# Designing a minibinder against an intein splicing domain protein

The target is a bacterial intein C-terminal splicing domain-containing protein.

Target sequence: MDYYQIPSLSSVYLEDSYVLAIHEHDDRLVFDLDVVLTENHPFYNQPKEGEQYCYKRALLRFSGVSYIEWVHRRFVKFTDAAGESDYGNIDVFSKEGDCCALAGDWGEVKVKCSTIELTFVDYD

Starting binder sequence: MEVVFYGFTPLEKRVMKKVLRPLMDTDLFRSFEEADVTLVLFNGIRLGLPEPGVSVEGDNIFVTYHIPNFVNLSEEEKAEVRRMVAEALRLYQ

Modelled complex:
């Protein structure tokens, strides 16, 4: 199934969202994102000057993780002229049952988990 | 390794990342992944830089492009983007 069929991800565009960090802790896998919101998202605002999209800081959390397989991992950091850095985008996110596959410039990972949530960082 | 973009819009940077990805999977590029070096890419036309080329200064590896449109690269231009980075990495070695 495609990721936008997951309720918490139905109003975002992961393909143009930036991965800021990836953390593994016990039974959790967490992507720290600058996530692109679509106009239908409750937190949507007009894009900032010079930006194509509305971006919001969020954590994509995979919980109850029983299995993680890194098919490969890249450690290349990309930095723009303003000094802002990322590890690229999420080009692929597919889910079949409890198994998810995600890929991008940062690599490719397969994860089996019980819960997928997107949590927005409250920082005003 | 850090890759730094000067003179590229966010869209152009996304295009460049996709164009460079096949090179990123080569043995040459992989040998630099854990190195403490910076690959600096310039959009030379937008920045008004007179000459395209590659150079190395310390741990900084510079590539200057004279490509008119990074949003819509031909296959020949994509190959040139990759070729110049590969040339610059070999110059550093």
């Amino acid at each position: 199934m495609d990721y936008y069929q997951i309720p918490s991800l139905s109003s975002v565009y992961l393909e143009d969202s930036y991965v800021l960090a990836i953390h593994e802790h016990d039974d959790r896998l967490v992507f720290d994102l600058d996530v692109v919101l679509t106009e239908n998202h409750p937190f949507y605002n007009q894009p900032k000057e010079g930006e194509q999209y509305c971006y919001k800081r969020a954590l994509l959390r995979f919980s109850g993780v029983s299995y993680i397989e890194w098919v490969h991992r890249r450690f290349v950091k990309f930095t723009d002229a303003a000094g802002e850095s990322d590890y690229g985008n999420i080009d692929v996110f597919s889910k079949e049952g409890d198994c998810c596959a995600l890929a991008g410039d940062w690599g490719e990972v397969k994860v089996k988990c019980s819960t997928i949530e997107l949590t927005f960082v409250d920082y005003d | 390794m850090e890759v730094v973009f000067y003179g590229f819009t966010p869209l152009e940077k996304r295009v460049m990342k996709k164009v460079l990805r096949p090179l990123m999977d080569t043995d040459l590029f992989r040998s630099f992944e854990e190195a403490d070096v910076t690959l600096v890419l310039f959009n030379g036309i937008r920045l008004g830089l007179p000459e395209p080329g590659v150079s190395v200064e310390g741990d900084n590896i510079f590539v200057t492009y004279h490509i008119p449109n990074f949003v819509n690269l031909s296959e020949e231009e994509k190959a040139e983007v990759r070729r110049m980075v590969a040339e610059a990495l070999r110059l550093y070695q």

Every structure and outcome here is a computer prediction, and binding has not been measured.

## The binder's first strand and other sites

Step 1. What happens when we change the binder's methionine 1 to tryptophan and glutamate 2 to histidine?

Result: The design ranks lower than the start, which remains the running best. Met1 makes a backbone hydrogen bond to target Lys77, while Glu2 lies against target Lys77 and Thr79 and hydrogen-bonds to the latter. The variant cannot be placed reliably, so its contacts are unknown.

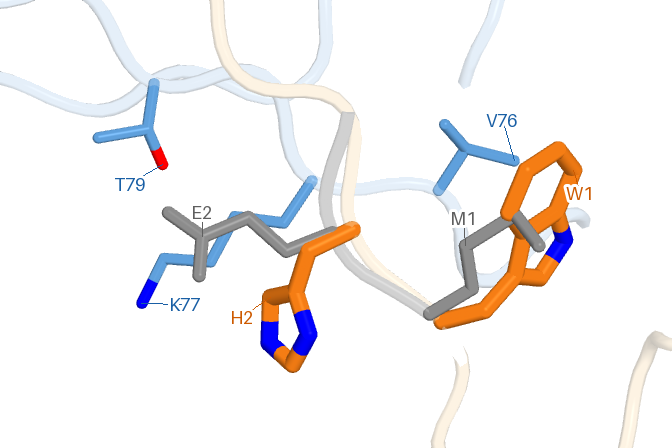
Methionine 1 to tryptophan and glutamate 2 to histidine, with old side chains gray, new ones orange, and target Val76, Lys77 and Thr79 blue. Here and below, any dashes link polar atoms that lie close in one sampled model; the text goes by what most predictions agree on, which may be fewer bonds.

Step 2. What about glutamate 2 to leucine, with tyrosine 6 to phenylalanine?

Result: The pair is predicted to be deleterious. Leucine cannot reproduce Glu2's side-chain hydrogen bond to target Thr79, and phenylalanine removes the hydroxyl from a residue resting on target Ala81. With no dependable model of the complex, the cause stays open.

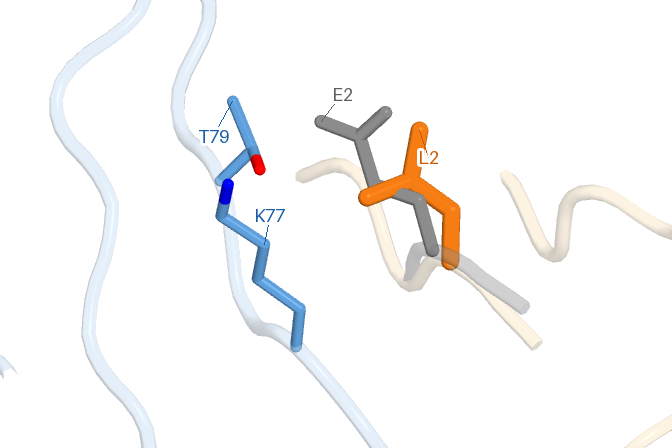
Glutamate 2 to leucine, beside target Lys77 and Thr79.

Step 3. How does the binder fare with valine 4 to alanine and aspartate 25 to leucine?

Result: It ranks lower, and its placement becomes uncertain. Val4 only grazes target Thr79, but Asp25, on the first helix, forms a salt bridge with target Arg74 that uncharged leucine cannot make.

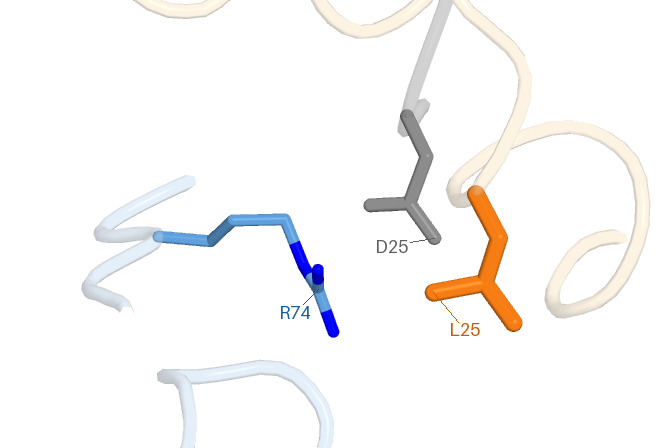
Aspartate 25 to leucine, beside target Arg74.

Step 4. And if valine 4 to alanine comes instead with phenylalanine 62 to tyrosine?

Result: The prediction is neutral, and neither replacement is kept. Ala4 still grazes target Thr79, and position 62, on the fourth strand, makes no consistent contact either way. This points to the loss of Asp25 as the likelier problem in step 3.

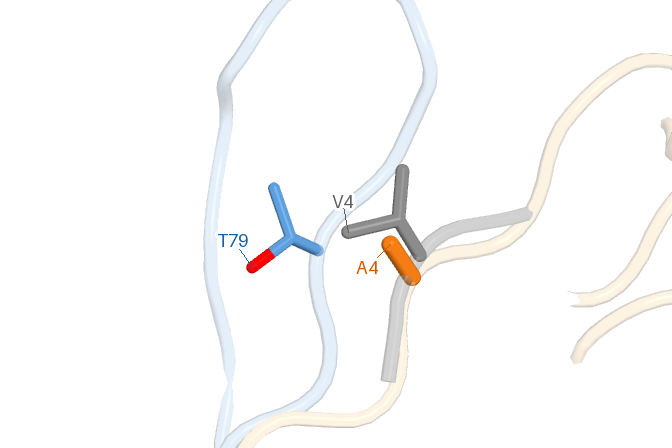
Valine 4 to alanine, beside target Thr79.

Step 5. What follows from valine 3 to tyrosine and lysine 13 to glutamate?

Result: The design ranks far lower, with no reliable bound arrangement. Val3 sits against target Val76 and Phe78 while its backbone pairs with target Lys77 and Thr79, and tyrosine may be too bulky there. Glu13, on the first helix, could also be repelled by target Asp80 and Asp86, which Lys13 brushes.

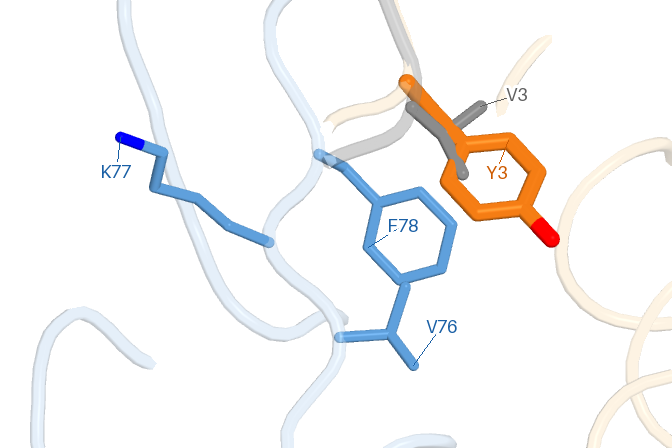
Valine 3 to tyrosine, near target Val76, Lys77 and Phe78.

## The binder's helices and their surroundings

Step 6. What do you expect from glutamate 33 to phenylalanine and alanine 35 to leucine?

Result: This design ranks far higher and becomes the running best. Glu33, on the second helix, only skims target Arg74, Phe75 and Val76, whereas Phe33 settles against them. An aromatic ring suits nonpolar side chains and the flat face of arginine, so it probably drives the gain, though it is not tested alone. Loop position 35 makes no consistent contact before or after. Elsewhere, binder Val4 closes against target Thr79, and binder Lys13 against target Asp80.

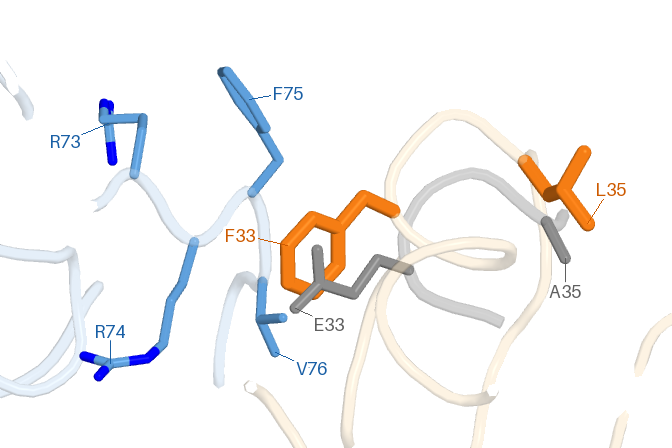
Glutamate 33 to phenylalanine and alanine 35 to leucine, with target Arg73, Arg74, Phe75 and Val76.

Step 7. Where do arginine 14 to glutamine and arginine 21 to alanine take that design?

Result: It ranks lower. The first helix gives up the salt bridges from Arg14 to target Asp16 and from Arg21 to target Asp91 and Asp105, and the new side chains make only glancing contact. Binder Lys18 picks up a bridge to target Asp105, apparently too little to compensate.

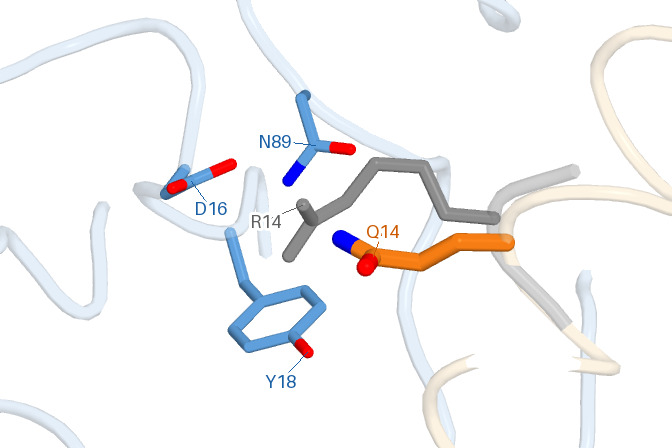
Arginine 14 to glutamine, near target Asp16, Tyr18 and Asn89.

Step 8. What is the effect of lysine 18 to tyrosine and glutamate 34 to valine?

Result: The ranking is about level, so the running best stands. Lys18 only brushes target Asp91 and Asp105, as loop residue Glu34 does target Phe75. Their replacements make no lasting contact, but there seems to be little to lose.

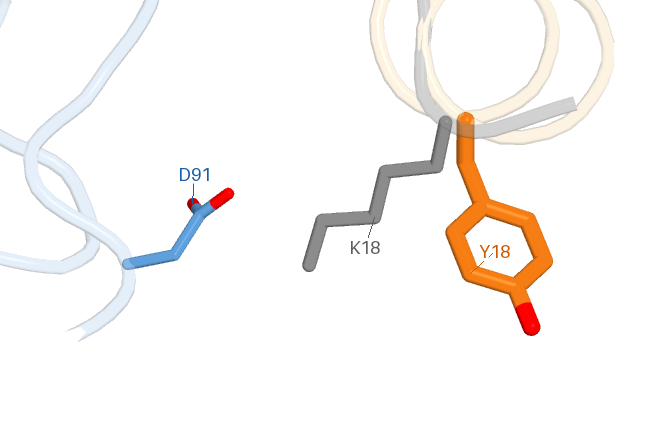
Lysine 18 to tyrosine, near target Asp91.

Step 9. How about lysine 13 to methionine, with tyrosine 65 to glutamine?

Result: The pair is predicted to be beneficial, and both replacements join the running best. Met13 still lies against target Asp80, though without lysine's salt bridge. Position 65, on the fourth strand, has no regular target contact in either form. Binder Lys18 gains a bridge to target Asp105, while binder Val4 eases off target Thr79. These mixed changes do not clearly explain the gain.

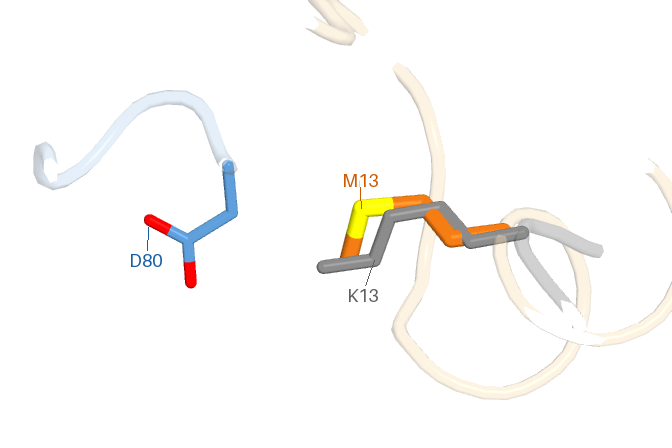
Lysine 13 to methionine, beside target Asp80.

## Around target Phe78 and Arg74

Step 10. What if we change valine 3 to serine and methionine 13 to isoleucine?

Result: The variant ranks far lower and has no trustworthy placement. Small, polar serine is probably a poor substitute for valine against target Val76 and Phe78. Isoleucine, branched close to the backbone, may also suit the helix beside target Asp80 less well than methionine.

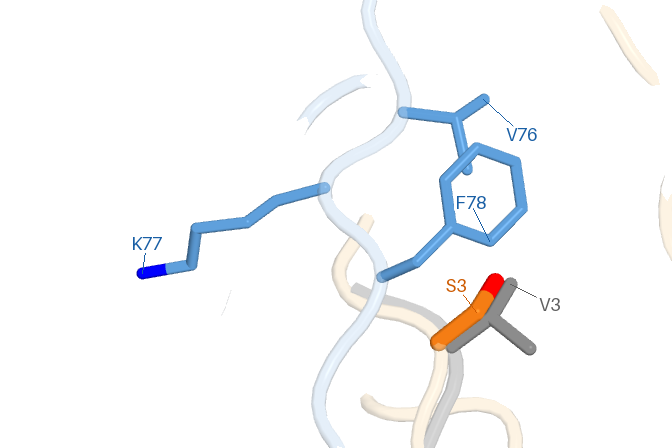
Valine 3 to serine, overlaid on the earlier design's pose, with target Val76, Lys77 and Phe78.

Step 11. How do phenylalanine 5 to tyrosine and arginine 21 to lysine fare?

Result: They are predicted to be strongly deleterious, and the complex cannot be modelled with confidence. Phe5 leans on target Phe78 and makes backbone hydrogen bonds to target Thr79 and Ala81, where an added hydroxyl may be hard to accommodate. Lysine keeps Arg21's charge but lacks its broad, flat end. Either could contribute.

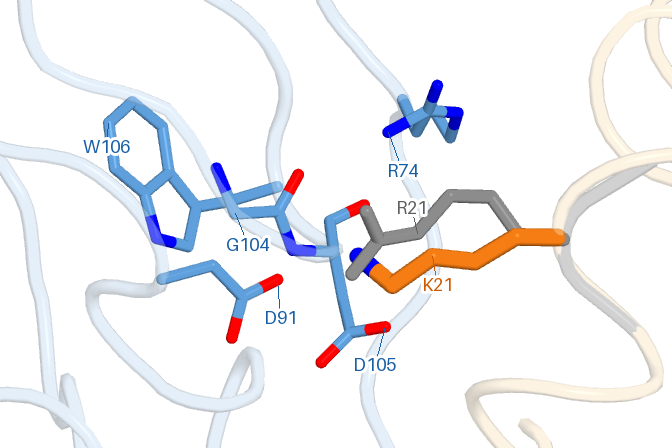
Arginine 21 to lysine, overlaid on the earlier design's pose, with target Arg74, Asp91, Asp105 and Trp106.

Step 12. What happens when arginine 21 to lysine is paired with methionine 24 to leucine?

Result: The design ranks far lower. Lys21 keeps the bridges to target Asp91 and Asp105 but loses arginine's close fit against target Arg74 and Asp105. Met24 spans target Arg74, Val76 and Phe78, whereas Leu24 reaches only Arg74. Binder Val3 also leaves target Val76, and binder Lys18 loses its salt bridges. Shape appears to matter here alongside charge.

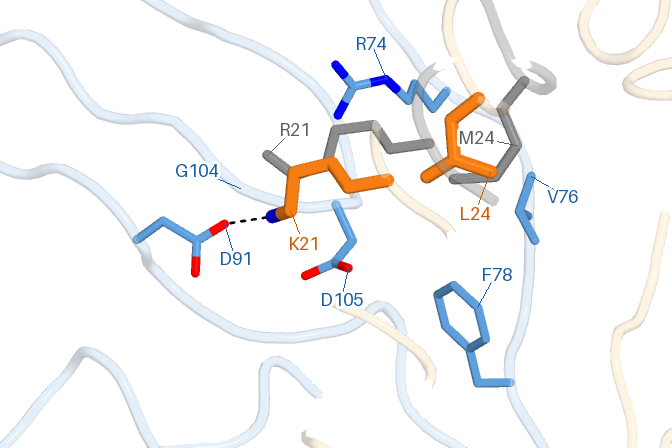
Arginine 21 to lysine and methionine 24 to leucine, with target Arg74, Val76, Phe78, Asp91 and Asp105.

Step 13. What comes of glutamate 2 to aspartate and tyrosine 6 to leucine?

Result: The pair is predicted to be neutral and is not carried forward. Asp2 trades glutamate's contacts with target Lys77 and Thr79 for a salt bridge to Lys77, and Leu6 meets target Ala81 as tyrosine does. The new contacts seem to be a fair exchange.

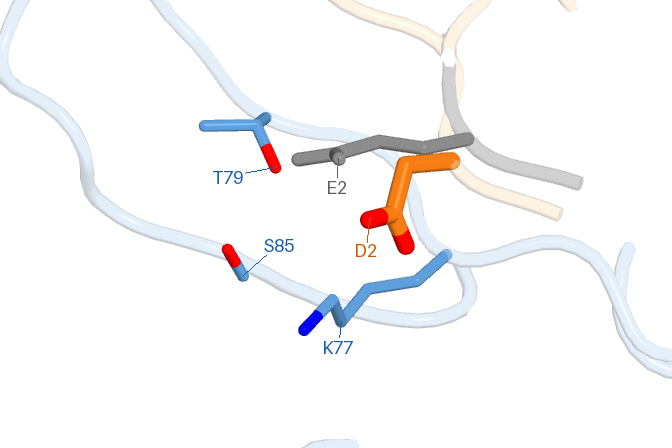
Glutamate 2 to aspartate, near target Lys77, Thr79 and Ser85.

Step 14. Where would you rank arginine 21 to lysine with phenylalanine 33 to leucine?

Result: It ranks lower than the running best. Lys21 retains only the bridge to target Asp91, and Leu33 rests on target Arg74 without covering Phe75 or Val76. Binder Phe29 moves against target Val76 and binder Asp25 against target Arg74, seemingly without making up the difference.

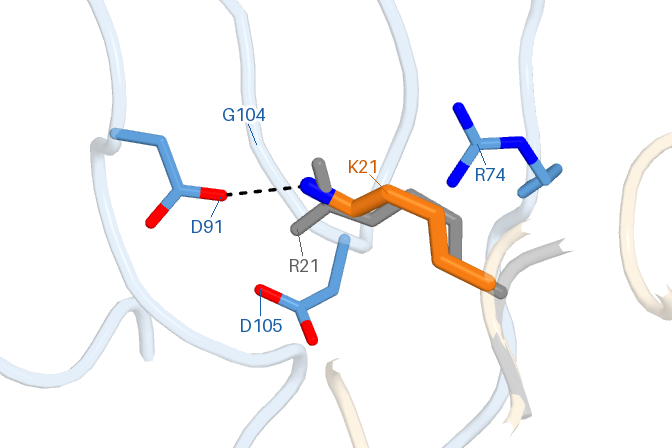
Arginine 21 to lysine, near target Arg74, Asp91, Gly104 and Asp105.

Step 15. And arginine 21 to phenylalanine with phenylalanine 33 to methionine?

Result: This combination is predicted to be deleterious. Phe21 lies against target Gly104 and Asp105 but cannot form salt bridges. Met33 reaches target Arg74 and Val76 while missing Phe75. Both the lost charge and the reduced coverage may count.

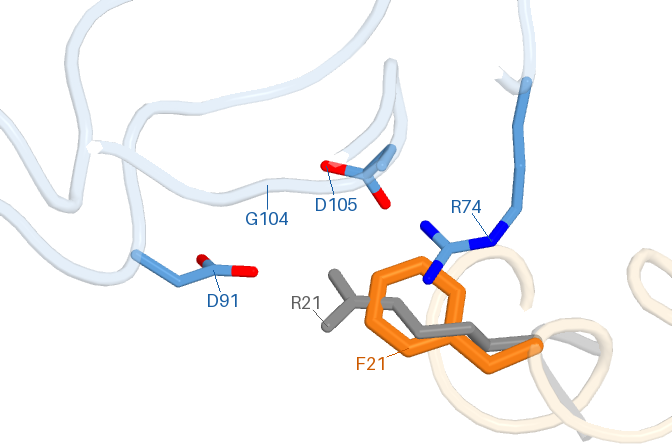
Arginine 21 to phenylalanine, near target Arg74, Asp91, Gly104 and Asp105.

## The paired strands and the flanking helices

Step 16. What do phenylalanine 5 to proline and arginine 30 to glutamine do?

Result: The design ranks lower. Proline has no backbone amide hydrogen to donate, and position 5 loses its hydrogen bonds to target Thr79 and Ala81 along with its contact with target Phe78. Binder Val3 and Tyr6 lose contacts too, suggesting a loosened strand. Position 30, on the second helix, gives up only a faint touch on target Arg73.

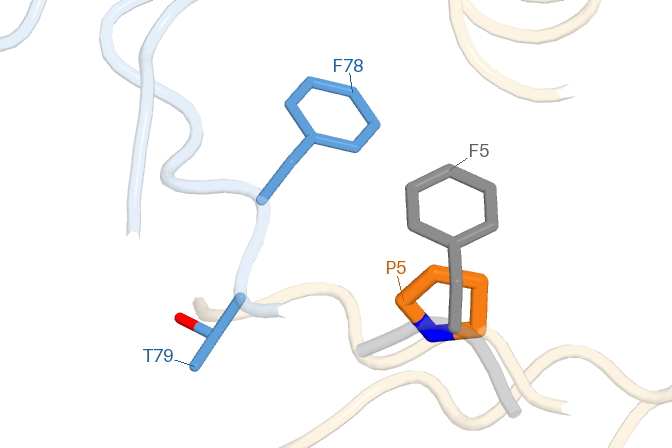
Phenylalanine 5 to proline, beside target Phe78 and Thr79.

Step 17. How does the binder respond to valine 3 to leucine and arginine 30 to leucine?

Result: The replacements are predicted to be deleterious. Leu3 keeps valine's backbone bonds and its contacts with target Val76 and Phe78. Leu30 loses the faint touch on target Arg73, and binder Arg14 sits less closely against target Asp16, but the latter also happens in neutral step 13. The contacts offer no clear explanation.

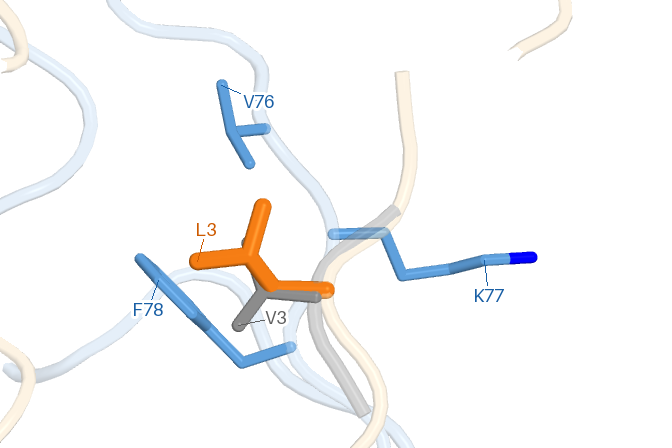
Valine 3 to leucine, near target Val76, Lys77 and Phe78.

Step 18. What about aspartate 25 to glutamate, with glutamate 34 to alanine?

Result: The variant ranks lower. Despite its identical charge, the longer Glu25 loses the salt bridge to target Arg74. Ala34 drops a light contact with target Phe75, a loss tolerated in step 8, so position 25 is the likelier cause.

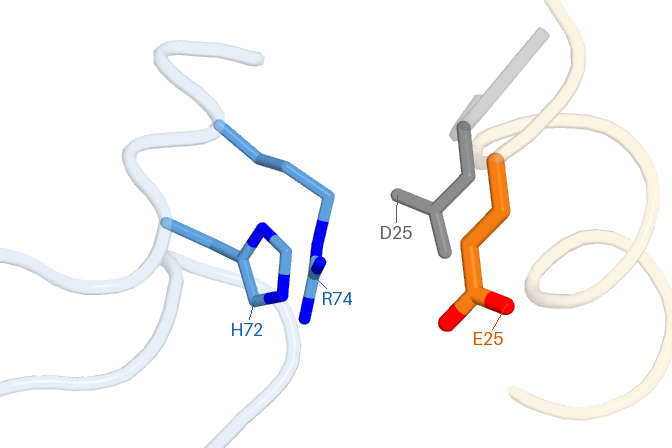
Aspartate 25 to glutamate, near target His72 and Arg74.

Step 19. What would you predict for lysine 17 to glutamine and phenylalanine 29 to leucine?

Result: The design ranks far lower. Gln17, on the first helix, still lies against target Phe78 but loses the salt bridge to target Asp86. Leu29, on the second helix, gives up a slight contact with target Val76. Bridges from binder Arg14 to target Asp16 and binder Lys18 to target Asp91 also disappear, while binder Met13 and Arg14 find new partners, suggesting that the first helix shifts.

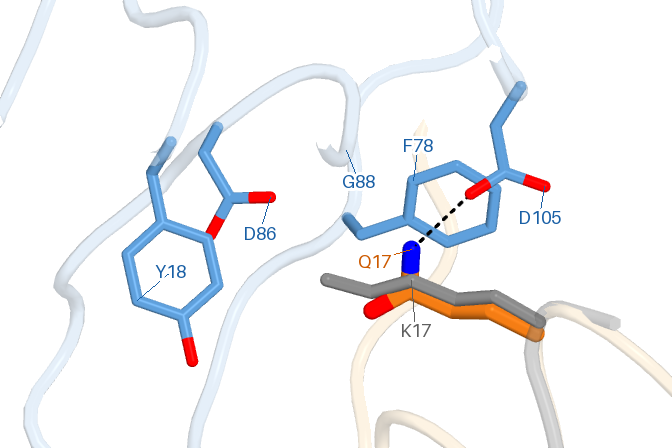
Lysine 17 to glutamine, near target Tyr18, Phe78 and Asp86.

## The whole interface

The overall best is the design from step 9, which ranks far higher than the start and has a confidently predicted interface. It carries lysine 13 to methionine, glutamate 33 to phenylalanine, alanine 35 to leucine and tyrosine 65 to glutamine.

Final binder sequence: MEVVFYGFTPLEMRVMKKVLRPLMDTDLFRSFFELDVTLVLFNGIRLGLPEPGVSVEGDNIFVTQHIPNFVNLSEEEKAEVRRMVAEALRLYQ

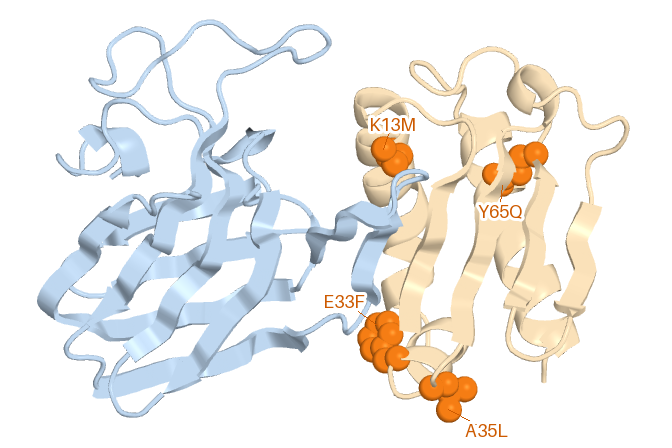
The final complex, with the target pale blue, the binder pale orange and side chains that differ from the start as orange spheres.

The predictions favor a binder strand whose backbone pairs with target Lys77, Thr79 and Ala81 through positions 1, 3 and 5. They also favor nonpolar cover over target Arg74, Phe75, Val76 and Phe78, supplied by the binder's compact Val3, flexible Met24 and aromatic Phe5 and Phe33.

Around that patch they favor matched charges: binder Arg14 with target Asp16, binder Lys17 with target Asp86, binder Arg21 with target Asp91 and Asp105, and binder Asp25 with target Arg74. Binder positions 4, 18 and 34 look more forgiving.

Because replacements come in pairs, advice on single positions is an inference. The predictions argue against resizing Val3, putting proline in the paired strand, replacing the ring at position 33, or neutralizing the charges at 14, 17, 21 and 25. Even conservative replacements, such as lysine at 21, leucine at 24 and glutamate at 25, appear only in designs that rank lower.